# An antibody Fv against a bacterial cupin domain

The starting design was an antibody Fv that sat against its target, an (S)-ureidoglycine aminohydrolase cupin domain-containing protein from Microbacteriaceae, mainly through CDR-H3, CDR-L1 and CDR-L2.

Target: MTAVEGLDPVVALAVDVPLDAVQVDDVLDGEPATGTVVLGEFDGREYGVWEITPGAMSDVENDEFFVVVAGAGSVEFLDDEVVVHLVPGSVMTLSAGARTIWTVTQTLRKVWMAT

Starting design: VH: QVQLVQSGAEVKKPGSSVKVSCKASGGSIRNYIISWVRQAPGQGLEWMGWIFPSEGLTNYAQKFQGRVIITADESSNTAYMELNSLKSEDTAVYYCAKGRRIVNFVPDIDPDIYFNIWGQGTMVTVSS VL: DIVLTQTPLSLPVSLGDQASISCRSSQSLLNRFGILYLHWYLQKPGQSPKLLIYKGRIRYSGVPDRFSGSGSGTDFTLKISRVEAEDLGVYFCSQGTQTTPITFGAGTKLELK

Here is the predicted structure of the unmutated complex.
């Protein structure tokens, strides 16, 4: 039961997130694996859980808001020359097209919503 | 874009001190790790230390511990490196360099340091 | 401290040649404190060093695509597909974090034959 329905919440930390190895061309360090689970929609916007294991990967982002619920790492925004440190409770947004590096030292899980 | 401009060349006597400045424009130095790297004539690059002004943190290479003092003044947007008890082997070009902006700093997260912008360098000559 | 060993120390070339520069670390960069990266700088004659390749393989803004970086673990390579006159100078590899002392390789001088 991975979807939010009516008054039945989902515990984000308890969601089983199937993981796949990051494509080799996107790996910068280690052997990171990622996965996502869509939990539902709110006002036409998908939301869910995403997880990444230790390592480093490159990505190109979509418009999104997220809250980190577990783990530790950083996301670096290459074009802005900014690195943001992430811990449980971190809240921020991602803009579509942003080129990023996720560097993860403790398996990181975020709750996200497409915007 | 942040730019780094250093103070002019200096000629010093052995046993004296030098203080080199590194003024930033286009962004506040408080959000960056500012490093000092030197290069003796015909030699490679040698890291001396860095400052992270927003956190009040400094880190010095073991070789320079006790002789180097790195500071920052946010009101003038300037970092400084002071090297004491100068010797002839301290003759070098001294560079300041910055990393990327660090946001939401957490001590336990230890990302890589690279220098995306360098100052023009300051020649320090130590001679009798 | 992590020692970075560059080879060769001098690399004579003709314009248009391919060039390859190696950097080997004394310890695996993947496992020392979690995740460490290797970076490459070019110092042209009479200039400050400039960032060329960071995180092993990412070209810095304005760096031509004839430059590429590769490698992992202890062995890293910088390649230039067709050397141009503006590429001449000394190439340095570097590593470090907030807790790991920053170190540089000794440099590789790319120069005309």
């Amino acid at each position: 039961m991975t979807a939010v329905e009516g008054l039945d919440p989902v515990v984000a930390l308890a969601v089983d997130v199937p993981l796949d190895a990051v494509q080799v061309d996107d790996v910068l360090d280690g052997e990171p694996a990622t996965g996502t689970v869509v939990l539902g929609e709110f006002d036409g916007r998908e939301y869910g859980v995403w997880e990444i294991t230790p390592g480093a990967m490159s990505d190109v982002e979509n418009d999104e808001f997220f809250v980190v619920v577990a783990g530790a790492g950083s996301v670096e925004f290459l074009d802005d020359e900014v690195v943001v440190h992430l811990v449980p409770g971190s809240v921020m947004t991602l803009s579509a097209g942003a080129r990023t590096i996720w560097t993860v030292t403790q398996t990181l899980r975020k709750v996200w919503m497409a915007t | 874009q942040v730019q780094l401009v250093q103070s002019g060349a200096e000629v010093k006597k052995p046993g004296s001190s030098v203080k080199v400045s590194c003024k930033a424009s286009g962004g506040s130095i408080r959000n960056y790790i500012i490093s000092w790297v030197r290069q003796a004539p015909g030699q490679g690059l040698e890291w001396m230390g860095w400052i992270f002004p927003s956190e009040g943190l400094t880190n010095y290479a073991q070789k320079f511990q006790g002789r180097v003092i790195i500071t920052a003044d946010e009101s003038s947007n300037t970092a400084y490196m002071e090297l004491n008890s100068l010797k002839s082997e301290d003759t070098a070009v001294y560079y300041c360099a910055k990393g990327r902006r660090i946001v939401n700093f957490v001590p336990d997260i230890d990302p890589d340091i690279y220098f995306n912008i360098w100052g023009q360098g300051t020649m320090v000559t130590v001679s009798s | 401290d992590i020692v970075l060993t560059q080879t060769p120390l001098s690399l004579p070339v003709s314009l248009g040649d391919q060039a390859s520069i190696s950097c080997r670390s004394s310890q695996s960069l993947l496992n020392r404190f979690g995740i460490l990266y290797l970076h490459w700088y070019l110092q042209k004659p009479g200039q400050s060093p400039k960032l060329l390749i960071y995180k092993g393989r990412i070209r810095y803004s304005g760096v031509p695509d004839r430059f590429s970086g590769s490698g992992s673990g202890t062995d890293f390579t910088l390649k230039i597909s067709r050397v141009e006159a503006e590429d001449l100078g000394v190439y340095f590899c570097s590593q470090g974090t907030q807790t790991t002392p920053i170190t540089f390789g000794a440099g590789t001088k790319l120069e005309l034959k």

All structures and binding outcomes here were predicted by computer, and none was measured. Numbering is sequential along each chain. Binder residues are marked VH or VL, and unmarked residues belong to the target.

CDR-H3 lay along the target like an extra strand, with VH Arg101 and VH Val103 making backbone hydrogen bonds to Glu81, Val83 and His85. VH Arg100 and VL Lys55 formed salt bridges with Glu76, while the light chain also reached Asp25 to Asp29, Leu78 and Thr103. Each candidate was compared with its parent, the best design so far.

Candidate 1. Carrying VH aspartate 110 to proline and VL isoleucine 58 to valine, the binder was predicted to attach less firmly. The proline brushed Thr105, where aspartate had made no steady contact. Valine, one carbon shorter than isoleucine, only grazed Leu78, so thinner packing may have contributed.

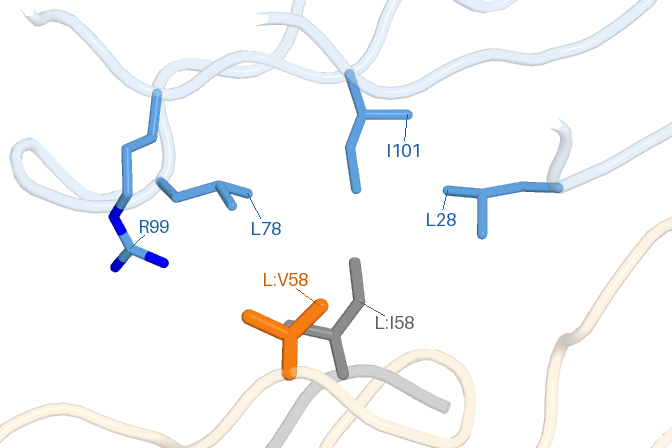
VL isoleucine 58 to valine near Leu28, Leu78 and Ile101, with the old side chain gray, the new one orange and target residues blue. Dashes in these pictures mark polar contacts in a single prediction; the text counts only contacts that most of the models share.

Candidate 2. With VH isoleucine 102 to valine and VL leucine 30 to isoleucine, the Fv ended up a much weaker predicted binder. VH Ile102 had packed against Val83 and His85, and VL Leu30 had brushed Asp29. Both substitutions were conservative, yet no reliable pose emerged to explain the loss.

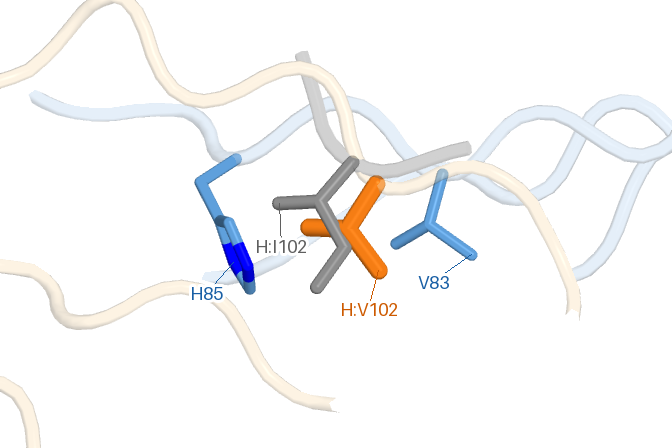
VH isoleucine 102 to valine beside Val83 and His85.

Candidate 3. What VH asparagine 104 to lysine and VL leucine 30 to tyrosine did was sharply reduce predicted binding. The asparagine had hydrogen-bonded to the His85 backbone. Both new side chains were larger and may have fitted poorly, but the complex could not be modelled with confidence.

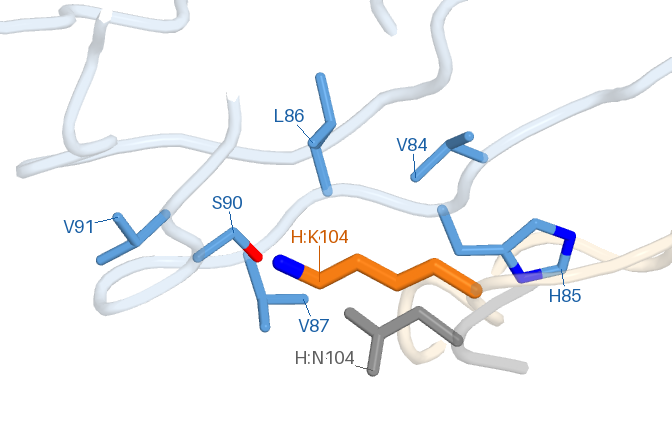
VH asparagine 104 to lysine, laid onto the parent's pose near Val84, His85 and Leu86.

Candidate 4. The variant with VH isoleucine 109 to aspartate and VH asparagine 116 to aspartate was predicted to lose much affinity. Its placement was uncertain. VH Ile109 had rested on Gly73 and His85, and VH Asn116 had hydrogen-bonded to Glu81. Burying one carboxylate and setting another beside a glutamate could both have been costly.

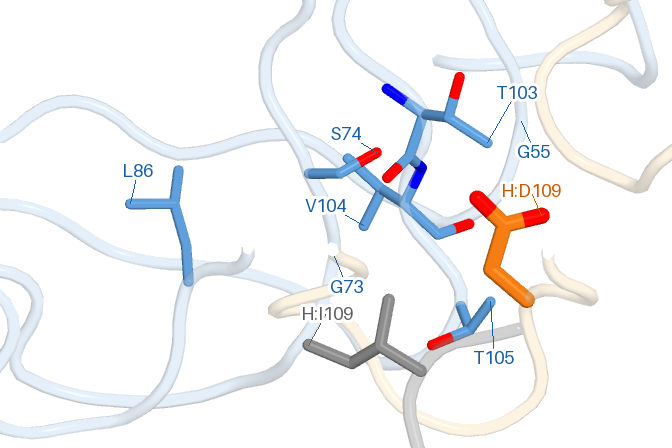
VH isoleucine 109 to aspartate, laid onto the parent's pose near Gly73, Thr103 and Thr105.

Candidate 5. Carrying VH arginine 100 to lysine and VH asparagine 116 to aspartate, the binder was expected to attach far less firmly. No dependable pose was found. Both original residues had contacted Glu81, and the arginine also Glu76 and Val83. Lysine preserved the charge, but aspartate again risked repelling Glu81.

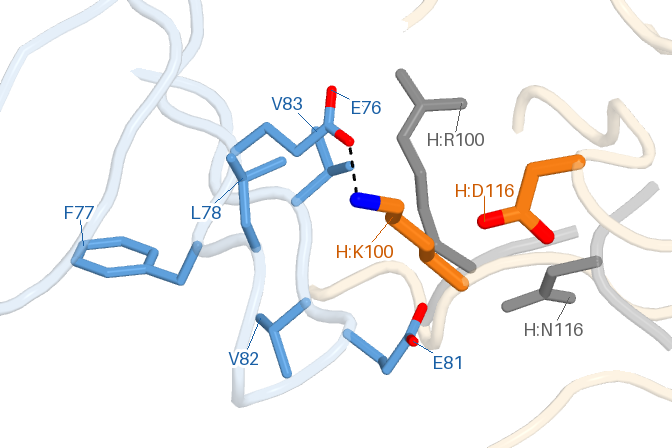
VH arginine 100 to lysine and VH asparagine 116 to aspartate near Glu76, Glu81 and Val83.

Candidate 6. With VH arginine 100 to lysine and VL leucine 36 to tyrosine, the Fv became a far weaker predicted binder. Lysine kept the Glu76 salt bridge, but both it and VH Ile102 lost their packing on Val83. The tyrosine gave up a slight touch on Asp29, which VL Tyr37 now contacted. Retaining the salt bridge was evidently insufficient.

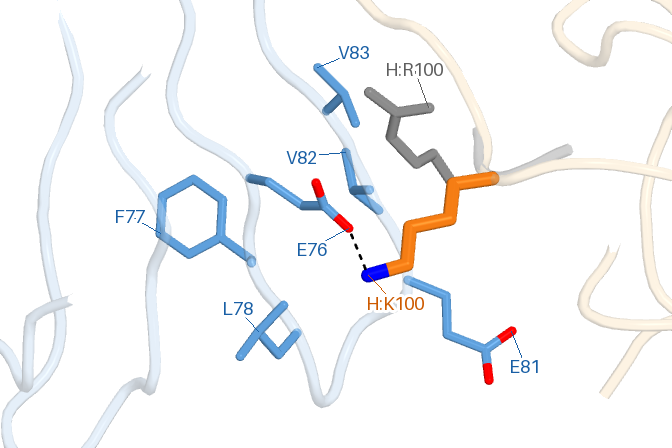
VH arginine 100 to lysine beside Glu76, Glu81 and Val83.

Candidate 7. The effect of VH arginine 101 to tyrosine and VL tyrosine 37 to asparagine was to reduce predicted binding. VH Tyr101 preserved the backbone bonds and the packing on Val82. The shorter VL Asn37 lost the hydrogen bond to Thr103, making it the likelier cause.

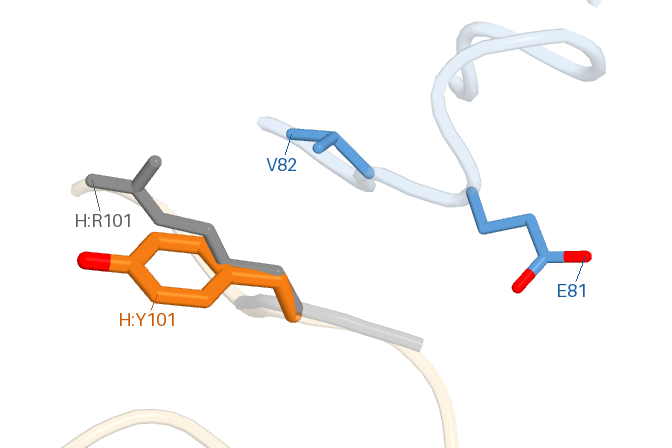
VH arginine 101 to tyrosine beside Glu81 and Val82.

Candidate 8. The variant with VH valine 103 to leucine and VH asparagine 116 to arginine lost a great deal of computed affinity and had no reliable pose. VH Val103 had packed on Val82 and Val84 within the strand pairing. Leucine favors strands less and may have disturbed this, though VH Asn116, a partner of Glu81, was also replaced.

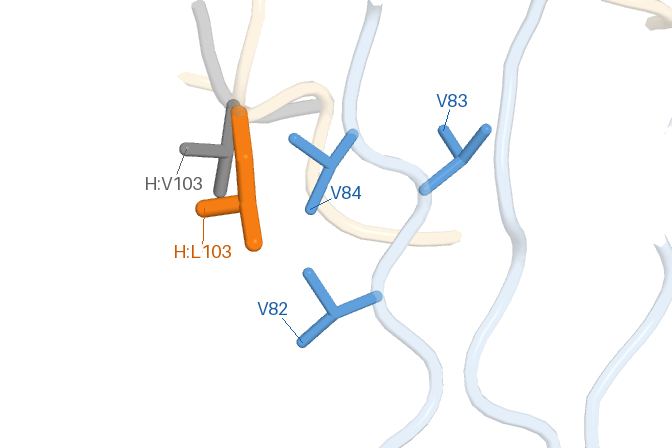
VH valine 103 to leucine, laid onto the parent's pose beside Val82, Val83 and Val84.

Candidate 9. Carrying VH isoleucine 102 to glutamine and VL arginine 57 to isoleucine, the binder was predicted to hold far less firmly. Its position was unresolved. Glutamine made a greasy contact with Val83 polar, and isoleucine could not supply the arginine's hydrogen bonds to the Asp25 and Val27 backbone. Either could have mattered.

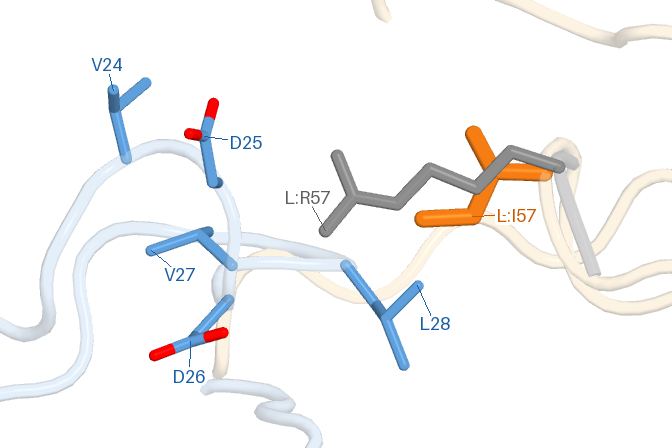
VL arginine 57 to isoleucine, laid onto the parent's pose near Asp25, Val27 and Leu28.

Candidate 10. With VH asparagine 116 to arginine and VL tyrosine 54 to asparagine, the Fv ended up a weaker predicted binder. VH Arg116 gained a salt bridge to Glu81, but VH Arg100 lost its packing there, and VL Asn54 no longer reached Leu78. The new charge pair apparently did not repay those losses.

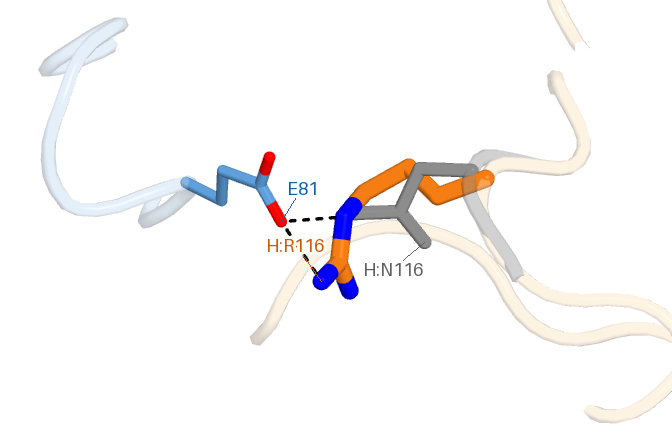
VH asparagine 116 to arginine beside Glu81.

Candidate 11. What VH arginine 101 to glutamine and VL phenylalanine 33 to tyrosine did was boost predicted binding. Glutamine kept the backbone bonds to Glu81 and Val83 while losing the Val82 packing, and the tyrosine newly grazed Thr105. These small changes did not clearly explain the gain. Both substitutions passed into the new parent.

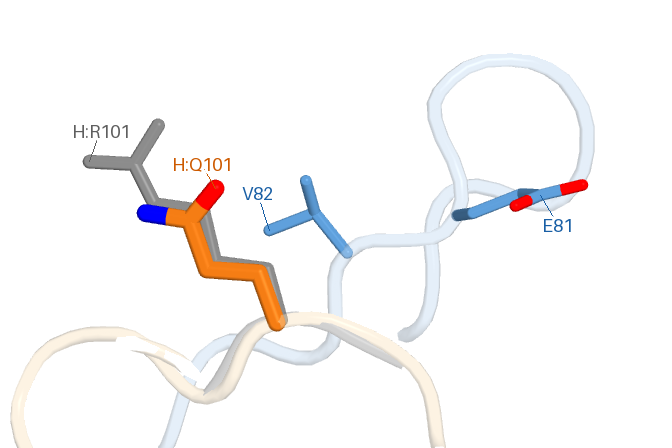
VH arginine 101 to glutamine beside Glu81 and Val82.

Candidate 12. The variant with VH arginine 100 to lysine and VH isoleucine 109 to threonine was predicted to lose much affinity, and it lacked a trustworthy pose. Lysine again accompanied a large drop. The smaller, polar threonine may also have covered Gly73 and His85 poorly.

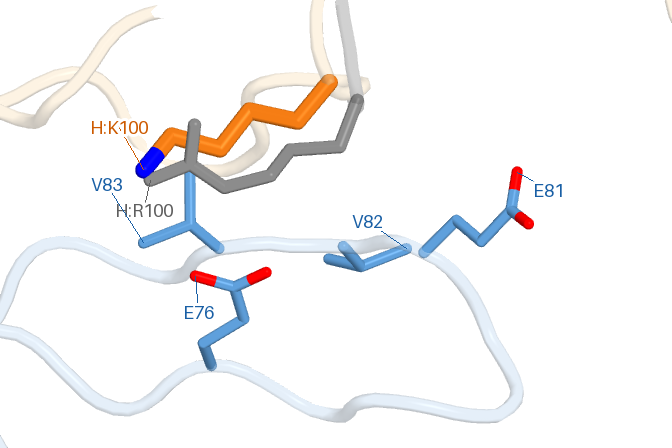
VH arginine 100 to lysine, laid onto the parent's pose near Glu76, Glu81 and Val83.

Candidate 13. Carrying VH arginine 100 to leucine and VH asparagine 104 to tyrosine, the binder was expected to attach much less firmly. Leucine could not form the Glu76 salt bridge, and tyrosine added bulk where asparagine had bonded to His85. With the pose uncertain, the cause stayed open.

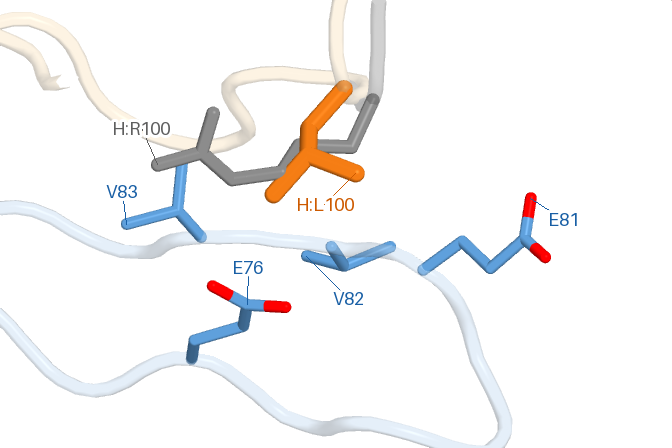
VH arginine 100 to leucine near Glu76, Glu81 and Val83.

Candidate 14. With VH arginine 100 to proline and VH asparagine 104 to glycine, the Fv became a stronger predicted binder and the new parent. Proline packed on Glu81 and Val83 without a salt bridge, and glycine only brushed His85. VH Ile102 and VH Val103 also lost packing on Val83 and Val84, respectively. Since contacts were lost, the gain may have come from loop shape: proline restricts the backbone, while glycine permits unusual turns.

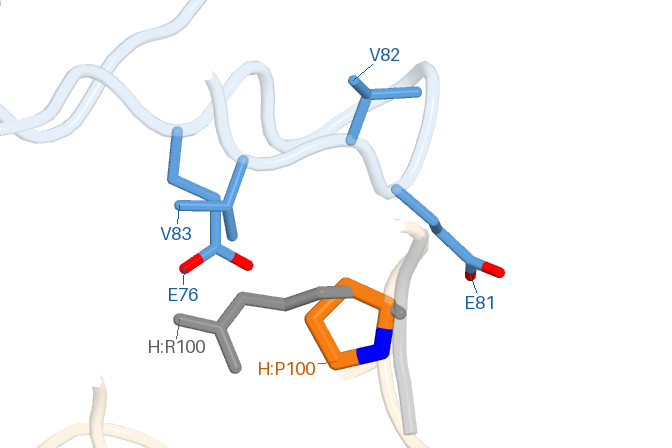
VH arginine 100 to proline near Glu76, Glu81 and Val83.

Candidate 15. The effect of VH glycine 104 to alanine and VL arginine 57 to serine was to cut predicted binding sharply, leaving no credible pose. Alanine may have strained the loop beside His85, and serine was probably too short to reach the Asp25 and Val27 backbone.

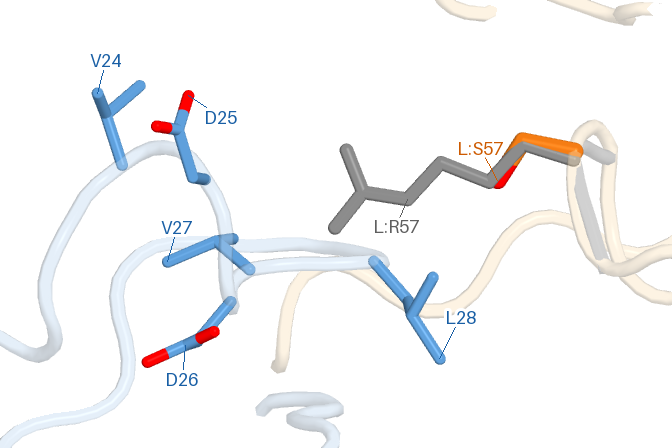
VL arginine 57 to serine, laid onto the parent's pose near Asp25, Val27 and Leu28.

Candidate 16. The variant with VL isoleucine 58 to valine and VL threonine 99 to serine was predicted to keep about the parent's affinity, and was not carried forward. Valine left Leu28 and only skimmed Leu78 and Ile101, while VL Ile35 gained contact with Ala56. Neither residue at VL 99 contacted the target steadily. Thinner packing at VL 58 thus seemed tolerable here, weakening the explanation for candidate 1.

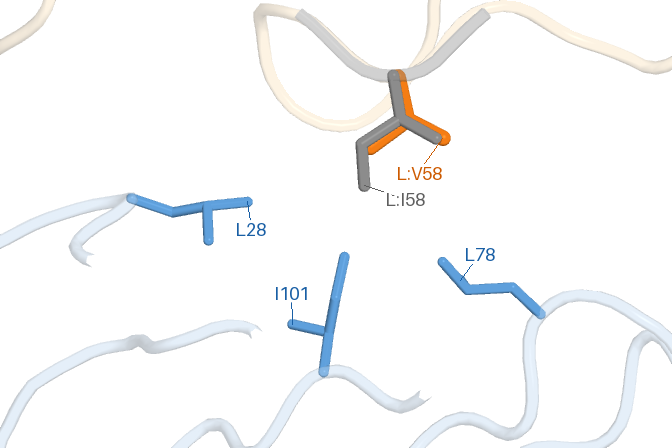
VL isoleucine 58 to valine near Leu28, Leu78 and Ile101.

Candidate 17. Carrying VH aspartate 110 to proline and VH proline 111 to leucine, the binder was predicted to attach more firmly, and both substitutions were kept. VH Pro110 packed on Thr105, whereas VH Leu111 only grazed Val83 and His85. VH Val103 regained Val84, VH Ile102 lost His85, and VH Asp112 no longer lay close to the like-charged Glu76. Given candidate 1, the proline's value probably depended on its surroundings.

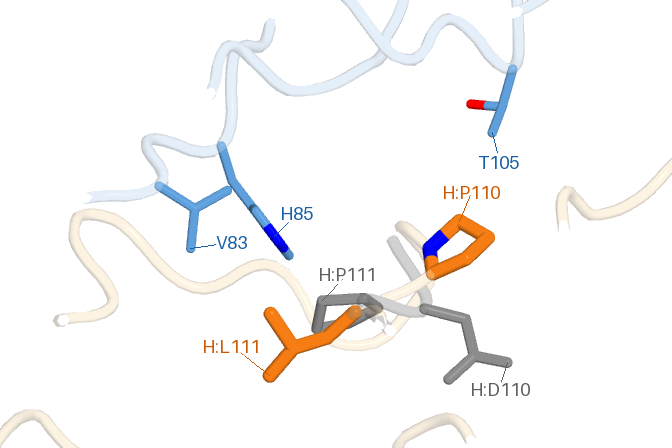
VH aspartate 110 to proline and VH proline 111 to leucine near Val83, His85 and Thr105.

Candidate 17 was the best design overall, with a confidently modelled interface and far stronger predicted binding than the start. It carried VH Pro100, Gln101, Gly104, Pro110 and Leu111, together with VL Tyr33.

Final design: VH: QVQLVQSGAEVKKPGSSVKVSCKASGGSIRNYIISWVRQAPGQGLEWMGWIFPSEGLTNYAQKFQGRVIITADESSNTAYMELNSLKSEDTAVYYCAKGPQIVGFVPDIPLDIYFNIWGQGTMVTVSS VL: DIVLTQTPLSLPVSLGDQASISCRSSQSLLNRYGILYLHWYLQKPGQSPKLLIYKGRIRYSGVPDRFSGSGSGTDFTLKISRVEAEDLGVYFCSQGTQTTPITFGAGTKLELK

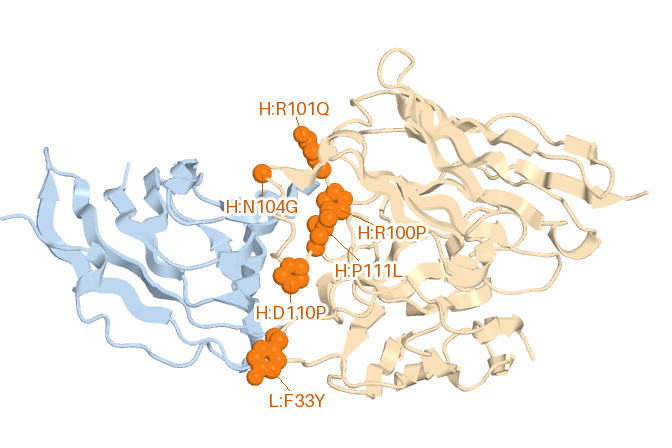
The final complex, with the target pale blue, the binder pale orange and side chains that differ from the start as orange spheres.

Because substitutions came in pairs, preferences at single positions remained inferences. The predictions favored a CDR-H3 whose backbone at VH 101 and 103 paired with Glu81 to His85, supported by hydrophobic VH Ile102, Val103, Phe105, Val106 and Ile109. Proline at VH 100 with glycine at VH 104 suited this loop, as did proline at VH 110 with leucine at VH 111.

Around that strand, the favored design met Glu76 with VL Lys55 and VH Tyr114, and Glu81 with neutral hydrogen-bonding partners, VH Asn116 and VL Tyr60. It kept VL Arg57 for the Asp25 and Val27 backbone, VL Ile35 and Tyr37 at Thr103, and aromatic VL Tyr54 on Leu78. The predictions argued against lysine or leucine at VH 100, bulk at VH 104, charge at VH 116, smaller or polar residues at VH 102 and 109, and shorter side chains at VL 37, 54 and 57. Although the site was acidic, backbone pairing and loop fit appeared to count for more than additional salt bridges.